Target, nitrogen regulatory protein P-II from Chloroflexota: MNMVLFVLNDPEALDDLLTAWEEAGVKGITVLPSTGLGRLRQYALFEDLPLIPSLDDMEIHLEKLSRTLFTICDDERTIDRLVEATQKVVGNLNEPNTGILAVIPLARVYGLNKIN

Starting antibody Fv: VH: QVQLTESGPGLVAPSQSLSITCTVSGFSLTSYGVHWVRQPPGKGLEWLVVIFGARQIYYNSALKSRLSISKDNSKSQVFLKMNSLQTDDTAMYYCARGLLLSYWGQGTTLTVSS VL: DIELTQSPATLSVTPGDSVSLSCRASQSVNSEAHWYQQKSHESPRLLIKYADELVSGIPSRFSGSGSGTDFTLSINSVETEDFGMYFCQQYTVETDTFGGGTKLEIK

The two are predicted to dock like this:
Amino acid sequence: MNMVLFVLNDPEALDDLLTAWEEAGVKGITVLPSTGLGRLRQYALFEDLPLIPSLDDMEIHLEKLSRTLFTICDDERTIDRLVEATQKVVGNLNEPNTGILAVIPLARVYGLNKIN
Amino acid sequence: QVQLTESGPGLVAPSQSLSITCTVSGFSLTSYGVHWVRQPPGKGLEWLVVIFGARQIYYNSALKSRLSISKDNSKSQVFLKMNSLQTDDTAMYYCARGLLLSYWGQGTTLTVSS
Amino acid sequence: DIELTQSPATLSVTPGDSVSLSCRASQSVNSEAHWYQQKSHESPRLLIKYADELVSGIPSRFSGSGSGTDFTLSINSVETEDFGMYFCQQYTVETDTFGGGTKLEIK
């Protein structure tokens, strides 16, 4: 059992990436807003932030963040499909400014089965 | 209710440019890739190009210098342009949706003839 | 570029026969081989995805197998509606290609 995790640099690619992952055969995808050190430094240098941020300020900030996607897979074929689907949408992962894909082995997983 | 419909000029003279349109409904062009595939009469399928919602574009390497693709998300239209047409560009031209080309249009015929 | 070679080019059979169609890739495509059917005057239809996964609504007499470079589409007990062209397809990061096709025709 593995988690496939992808850090998406361009948040505008999110919808296309989600549909590509679904077409590759995954059933559940979790999306988190995320950021990295270089991105934080760029935004901090060029943004005037209010002293007391509102909910609207936080929502605008979240729209500019990167996205991290993950899903849990139980076979290597599904992992291979996700790597290819991801690269089709965002480009060759060995190129700069695409994102980072990691495969993380999971010791135990709960909540994958649903009760009728 | 996913539909793709191709439209184009039908007949074009050699050395001219092709311009054909894929009009889609039932989905957003920001969420799915759209491909162009052609089929010369009595022959097999030849993949031409794909444009993804994420703006990645991949071209058939043999035709790359003659092809361009663009889209208008608000009009739900994908546009294919092919320059320097020759008689062997005569084919049925299809658009198709998705990573796996699960939905196809009915195609539009292009004839390149003097 | 990855080339897909389909064989045979034409396969003449009687309804009720079982057949296999071959698709060979010039380099490994892992499980990224997909199969399409095209009947006369129709658009292609996806039959098998990822080498061996039957698409919903496709009859169970169709099956796929293989990985790497060698892939097979099998039809168990061909029916009259199965005659037509069959294409394999692959995609990788930068390429998307079809094989030359196999024509399945009545003997």

The site is mostly helical, with one stretch running from Glu12 to Ala24 and another from Arg77 to Val90, followed by a loop at Gly91. Antibody residues carry H: or L: for the heavy or light chain and are numbered sequentially along each, while target residues have no prefix. At the start, the heavy chain covers Asp16, Thr19 and Glu23, the light chain covers Arg77, Arg81 and Glu84, and both reach Lys88. All structures and binding effects here are computed, and none has been measured.

The first mutant combines H:Tyr32Asp in CDR-H1 with H:Leu100Asn in CDR-H3, and it is predicted to impair binding. Asp32 of the heavy chain still rests on Thr19 and adds a backbone hydrogen bond with Asp16, but it puts a negative charge near Glu23. H:100 only grazes Glu23 as either residue. Repulsion is a plausible cause, though the two mutations cannot be separated. The starting sequence remains the working design.

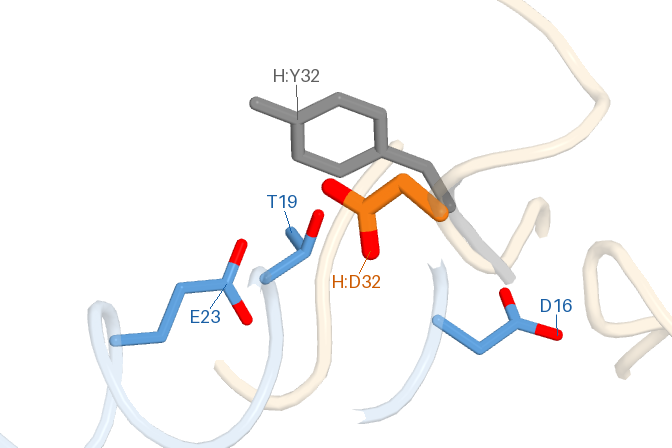
H:Tyr32Asp beside Asp16, Thr19 and Glu23, with the old side chain gray, the new one orange and target residues blue. In every panel, a dashed line is a polar contact in that particular model; some don't hold up in repeat predictions, and the text doesn't count them.

H:Ala54Met, in CDR-H2, is far inferior by the score. The alanine sits against Ala13 and makes a backbone hydrogen bond with Asp16, whereas the methionine mutant yields no reliable complex. The loop probably lies too close to the helix to accommodate a long side chain.

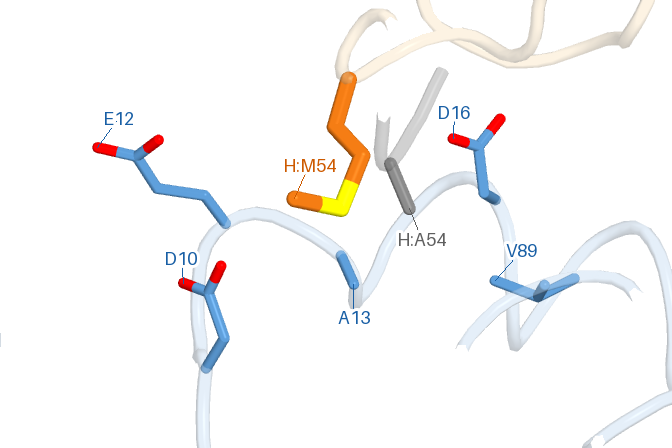
H:Ala54Met with Glu12, Ala13 and Asp16.

H:Phe52Lys, in the same loop, is predicted to impair binding severely. The phenylalanine lies against Asp16 and Lys88, and without it the Fv cannot be placed with confidence. Lysine might seem a good partner for Asp16, but it gives up a flat packing surface and would bring positive charge toward Lys88.

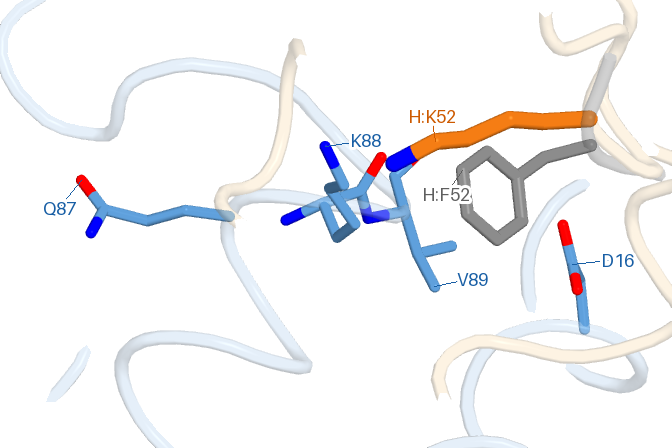
H:Phe52Lys overlaid on the working design's pose, near Asp16, Lys88 and Val89.

With L:Val93Tyr in CDR-L3, the mutant is superior by the score and becomes the working design. Both residues lie against Gln87 and Asn92, and valine's backbone hydrogen bond with Glu84 is not seen in this model. The ring may cover that surface more fully, but no new contact accounts for the gain.

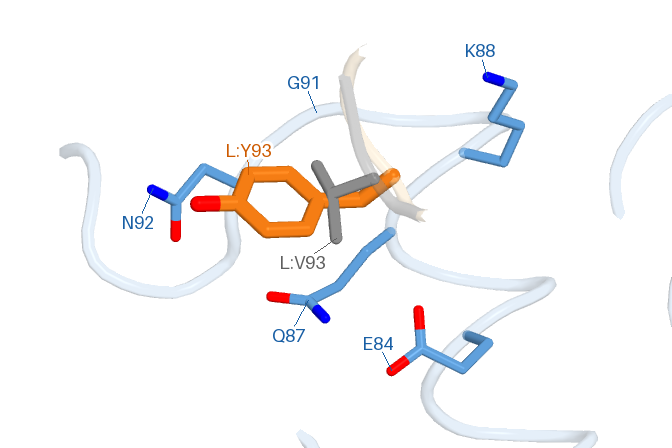
L:Val93Tyr among Glu84, Gln87, Lys88 and Asn92.

Next door, L:Thr92Ser leaves predicted binding about the same and is not kept. Either residue makes a backbone hydrogen bond with Lys88, so threonine's extra methyl group seems to add little.

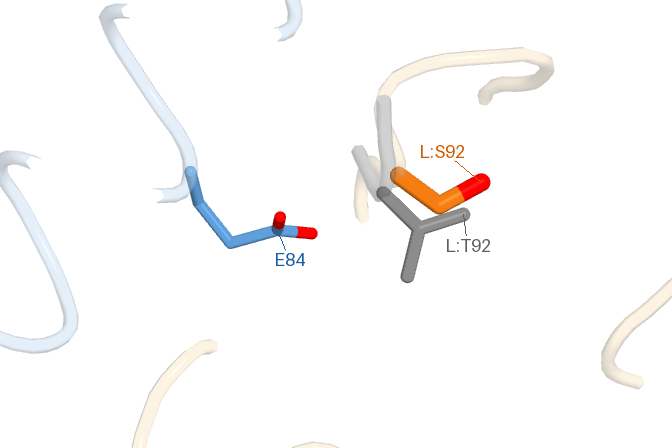
L:Thr92Ser near Glu84.

H:Ala54Asn is inferior by the score. The asparagine stays against Ala13 and makes a backbone hydrogen bond with Asp16, but H:Tyr58 loses its packing on Lys88 and its bond to the Gln87 backbone, and L:Ser31 loses a bond to Arg77. Taken with the methionine result, this suggests that extra bulk at H:54 disturbs how the Fv sits.

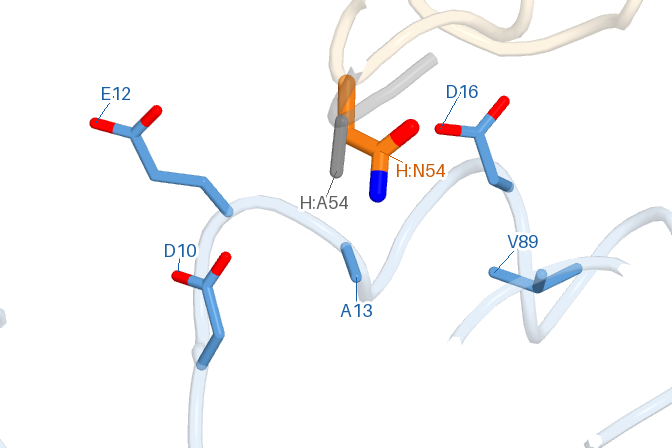
H:Ala54Asn with Glu12, Ala13 and Asp16.

Pairing H:Gly53Asn with L:Tyr91Arg gives no clear change by the score. H:Asn53 keeps the backbone hydrogen bond with Asp16 and adds a bond to the Glu12 backbone. L:Tyr91 had leaned on Glu84, while the arginine only brushes Glu84, Ala85 and Lys88, forming no salt bridge. Elsewhere, H:Gln56 reaches Val90 and L:Ser31 lets go of Arg77. Gains and losses may cancel, and neither mutation carries forward.

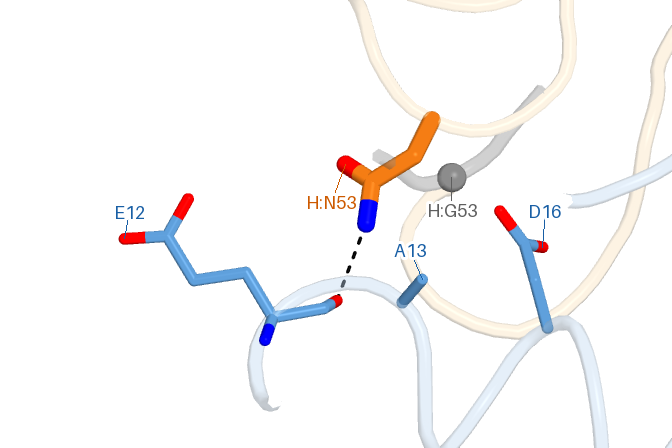
H:Gly53Asn alongside Glu12, Ala13 and Asp16.

The CDR-H3 double mutant H:Leu99His with H:Leu100Arg is predicted to impair binding heavily, and no dependable pose emerges. H:Leu99 had nestled between the helices against Ala20, Ala85 and Lys88, with a backbone hydrogen bond to Glu23, which H:Leu100 hardly reached. Losing the nonpolar side chain at H:99 is the likelier problem, although the arginine could contribute.

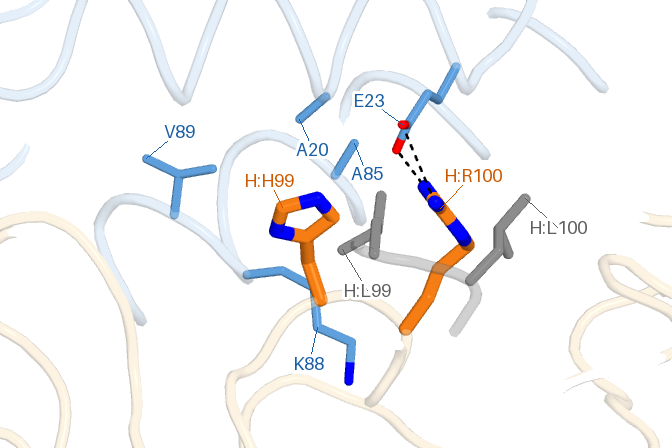
H:Leu99His and H:Leu100Arg with Ala20, Glu23, Ala85 and Lys88.

L:Tyr50Asp in CDR-L2, together with L:Tyr93Lys, is far inferior by the score. L:Tyr50 had covered Ala24 and Arg81 and made a backbone hydrogen bond with Arg77, while L:Tyr93 covered Gln87 and Asn92. With both rings replaced by charged groups, the model finds no convincing complex. Lost packing at either position could be responsible.

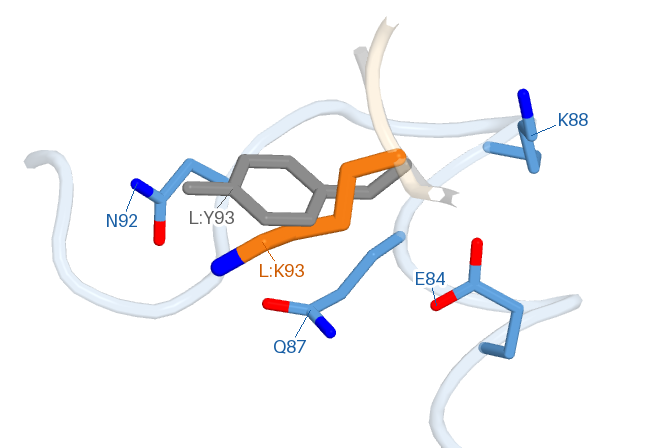
L:Tyr93Lys near Glu84, Gln87, Lys88 and Asn92.

H:Phe52Trp is predicted to improve binding, and it joins L:Tyr93 in the working design. Tryptophan keeps the contacts with Asp16 and Lys88, extends to Val89 and hydrogen bonds to the Lys88 backbone. H:Leu99 also settles against Glu23. The indole appears to suit this spot because it offers a broader face and an NH donor that phenylalanine lacks.

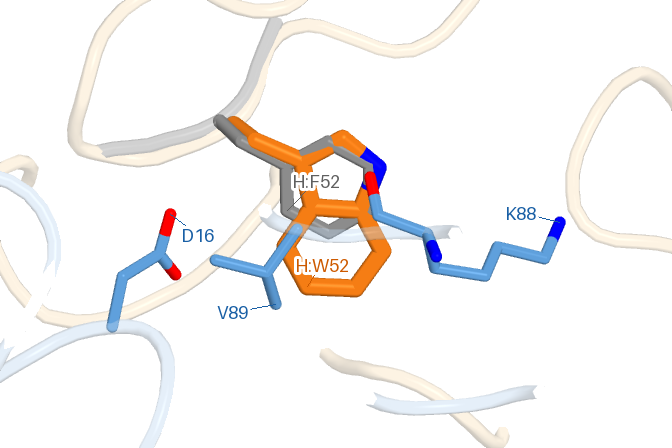
H:Phe52Trp with Asp16, Lys88 and Val89.

Combining H:Trp52Asn and L:Tyr93Ile gives a mutant far inferior by the score, with no trustworthy placement on the target. It removes the indole from Asp16, Lys88 and Val89. It also removes a tyrosine that, in the current model, lies against Gln87, Lys88 and Asn92 and hydrogen bonds with Glu84 and Asn92. The result fits a need for a ring at H:52, but does not isolate it.

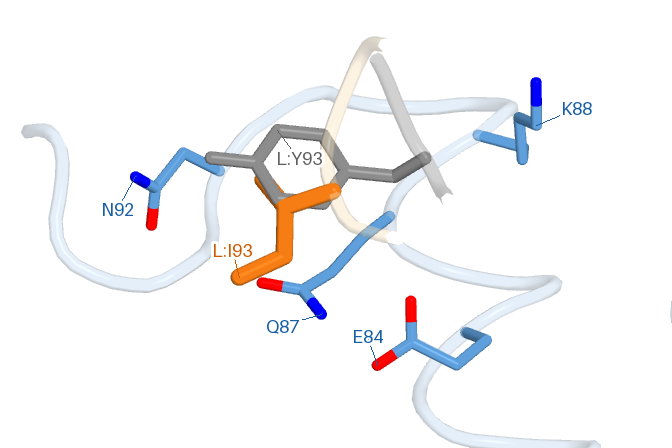
L:Tyr93Ile near Glu84, Gln87, Lys88 and Asn92.

For H:Ser31His in CDR-H1, predicted binding is essentially unchanged. Histidine retains the backbone hydrogen bond with Thr19 and adds packing against Asp15 and Thr19, while L:Glu32 picks up a bond to the Arg81 backbone. The added contacts bring no evident benefit, so serine stays.

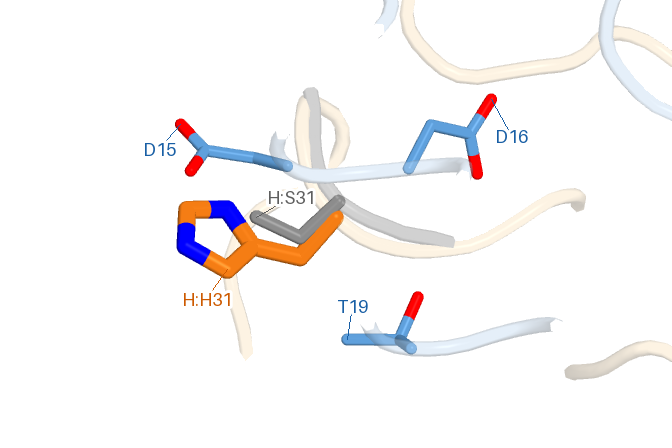
H:Ser31His beside Asp15, Asp16 and Thr19.

L:Asn30Gln, in CDR-L1, is level with the working design by the score and is set aside. The asparagine has no persistent contact with the target, and the longer glutamine only just reaches Asp80, as might be expected at the rim of an interface.

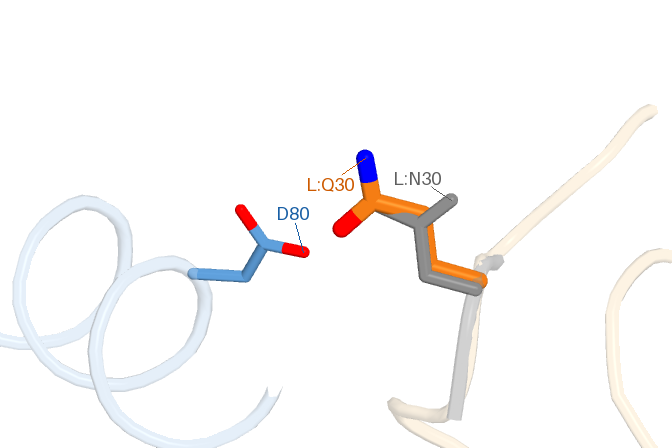
L:Asn30Gln near Asp80.

L:Glu32Asp plus L:Tyr50Leu makes little difference to predicted binding. The shorter L:Asp32 draws back from Glu84, only skimming it and Arg81. L:Leu50 covers Ala24 and Arg81 as tyrosine did, with its backbone hydrogen bond going to Arg81 instead of Arg77. Around them, L:Ser31 bonds to Arg81 and L:Tyr93 loses its bond to Asn92. The pair is not adopted, but it suggests that an aliphatic side chain can do the packing at L:50.

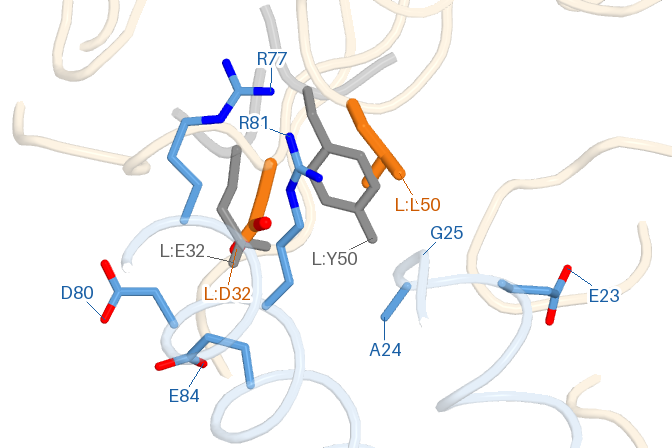
L:Tyr50Leu and L:Glu32Asp with Ala24, Arg77, Arg81 and Glu84.

By the score, L:Thr95Ile in CDR-L3 is no real change either. Both side chains make only glancing contact with Lys88, which may be why polarity matters little here. H:Tyr32 gains a backbone hydrogen bond with Asp16, but the working design keeps its threonine.

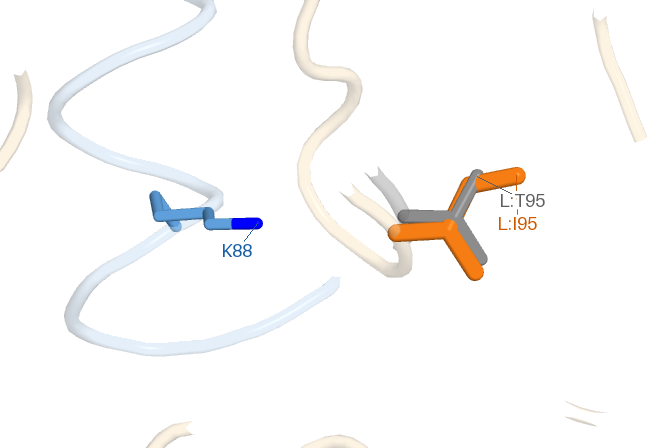
L:Thr95Ile next to Lys88.

H:Leu99Asp is predicted to impair binding sharply. Aspartate forms a salt bridge with Lys88 and keeps the backbone hydrogen bond with Glu23, but it loses leucine's packing on Ala24 and Ala85 and sits close to Glu23's negative charge. L:Tyr50 also slips off Ala24, and L:Thr92 loses its bond with Lys88. One salt bridge apparently cannot pay for placing an acid between alanines and beside another acid.

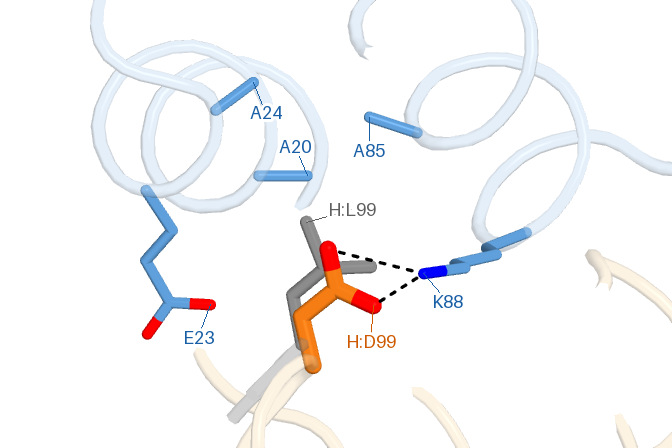
H:Leu99Asp among Ala20, Glu23, Ala24, Ala85 and Lys88.

The CDR-L3 pair L:Tyr91Ser and L:Tyr93His is superior by the score, and both enter the working design. L:Tyr91's packing on Lys88 is gone, as are L:Tyr93's packing and its bonds with Glu84 and Asn92. Instead, each new residue makes a backbone hydrogen bond with Lys88, while L:Thr92 loses its own. Smaller side chains may let the loop fit around the lysine better, though neither mutation can be credited alone.

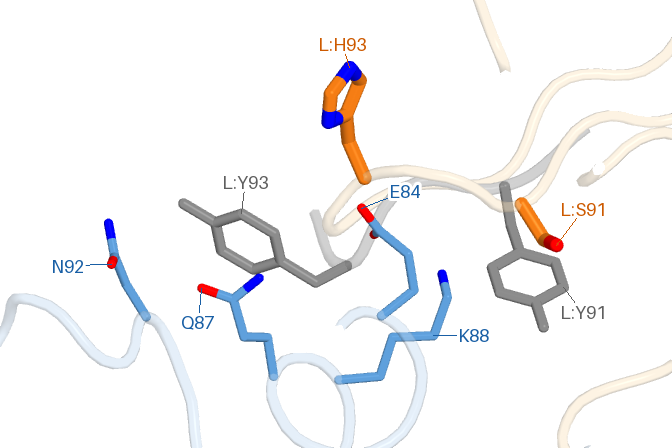
L:Tyr93His and L:Tyr91Ser with Glu84, Gln87, Lys88 and Asn92.

L:Tyr50Lys is far inferior by the score and is dropped. Lysine still lies against Ala24 and Arg81, and it adds hydrogen bonds involving the backbone with Glu23, Ala24, Arg77 and Arg81. However, it brings a positive charge next to Arg81. Since leucine was tolerated in a double mutant, charge is a more likely explanation than loss of the ring.

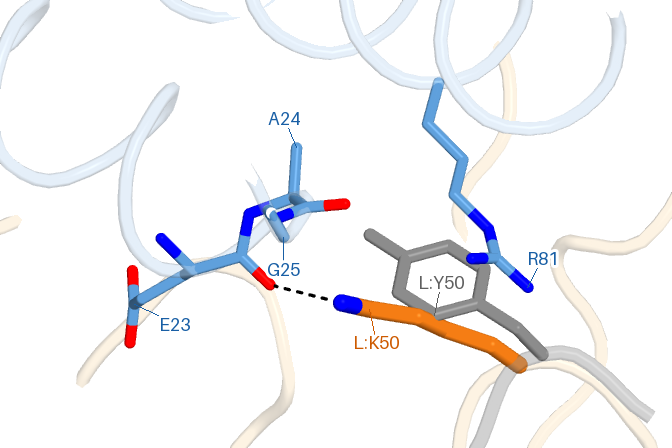
L:Tyr50Lys with Glu23, Ala24 and Arg81.

The best design overall differs from the start by H:Phe52Trp, L:Tyr91Ser and L:Val93His, the last reached by way of tyrosine. It is far superior to the starting Fv by the score, and its interface is modelled with confidence.

Final sequence: VH: QVQLTESGPGLVAPSQSLSITCTVSGFSLTSYGVHWVRQPPGKGLEWLVVIWGARQIYYNSALKSRLSISKDNSKSQVFLKMNSLQTDDTAMYYCARGLLLSYWGQGTTLTVSS VL: DIELTQSPATLSVTPGDSVSLSCRASQSVNSEAHWYQQKSHESPRLLIKYADELVSGIPSRFSGSGSGTDFTLSINSVETEDFGMYFCQQSTHETDTFGGGTKLEIK

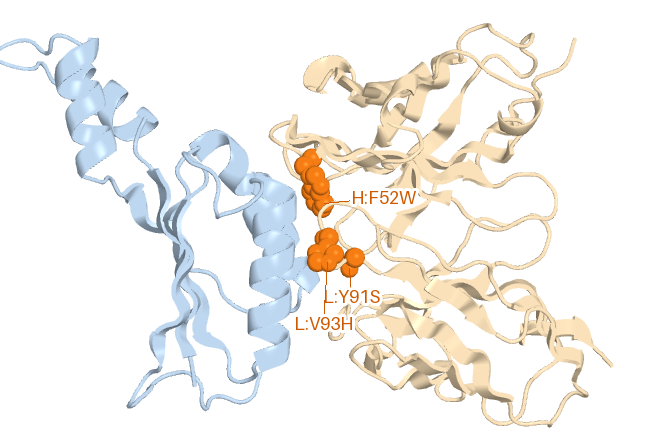
The final complex, with the target pale blue, the Fv pale orange and the side chains that differ from the start as orange spheres.

For this target, the predictions favor an interface built around Lys88. H:Trp52, H:Tyr58 and H:Leu99 lie against it, L:Ser91 and L:His93 make backbone hydrogen bonds with it, and L:Asp96 supplies a salt bridge in the final model. H:52 does best with a large aromatic that also reaches Val89, H:99 with a nonpolar side chain against Ala24 and Ala85, and H:54 with a small one facing Ala13. L:50 favors an uncharged packing residue over Ala24 and Arg81, leaving the salt bridges with Arg77 and Arg81 to L:Asp52 and L:Glu53. In CDR-L3, serine at L:91 and histidine at L:93 are favored as a pair.

The predictions argue against bulk at H:54, charged residues at H:52, H:99 or L:50, and probably any added acid near Glu23. The changes tried at H:31, L:30, L:92 and L:95 offer little. Extra hydrogen bonds or a new salt bridge do not rescue predicted binding when they come with crowding, lost nonpolar packing or a neighboring like charge.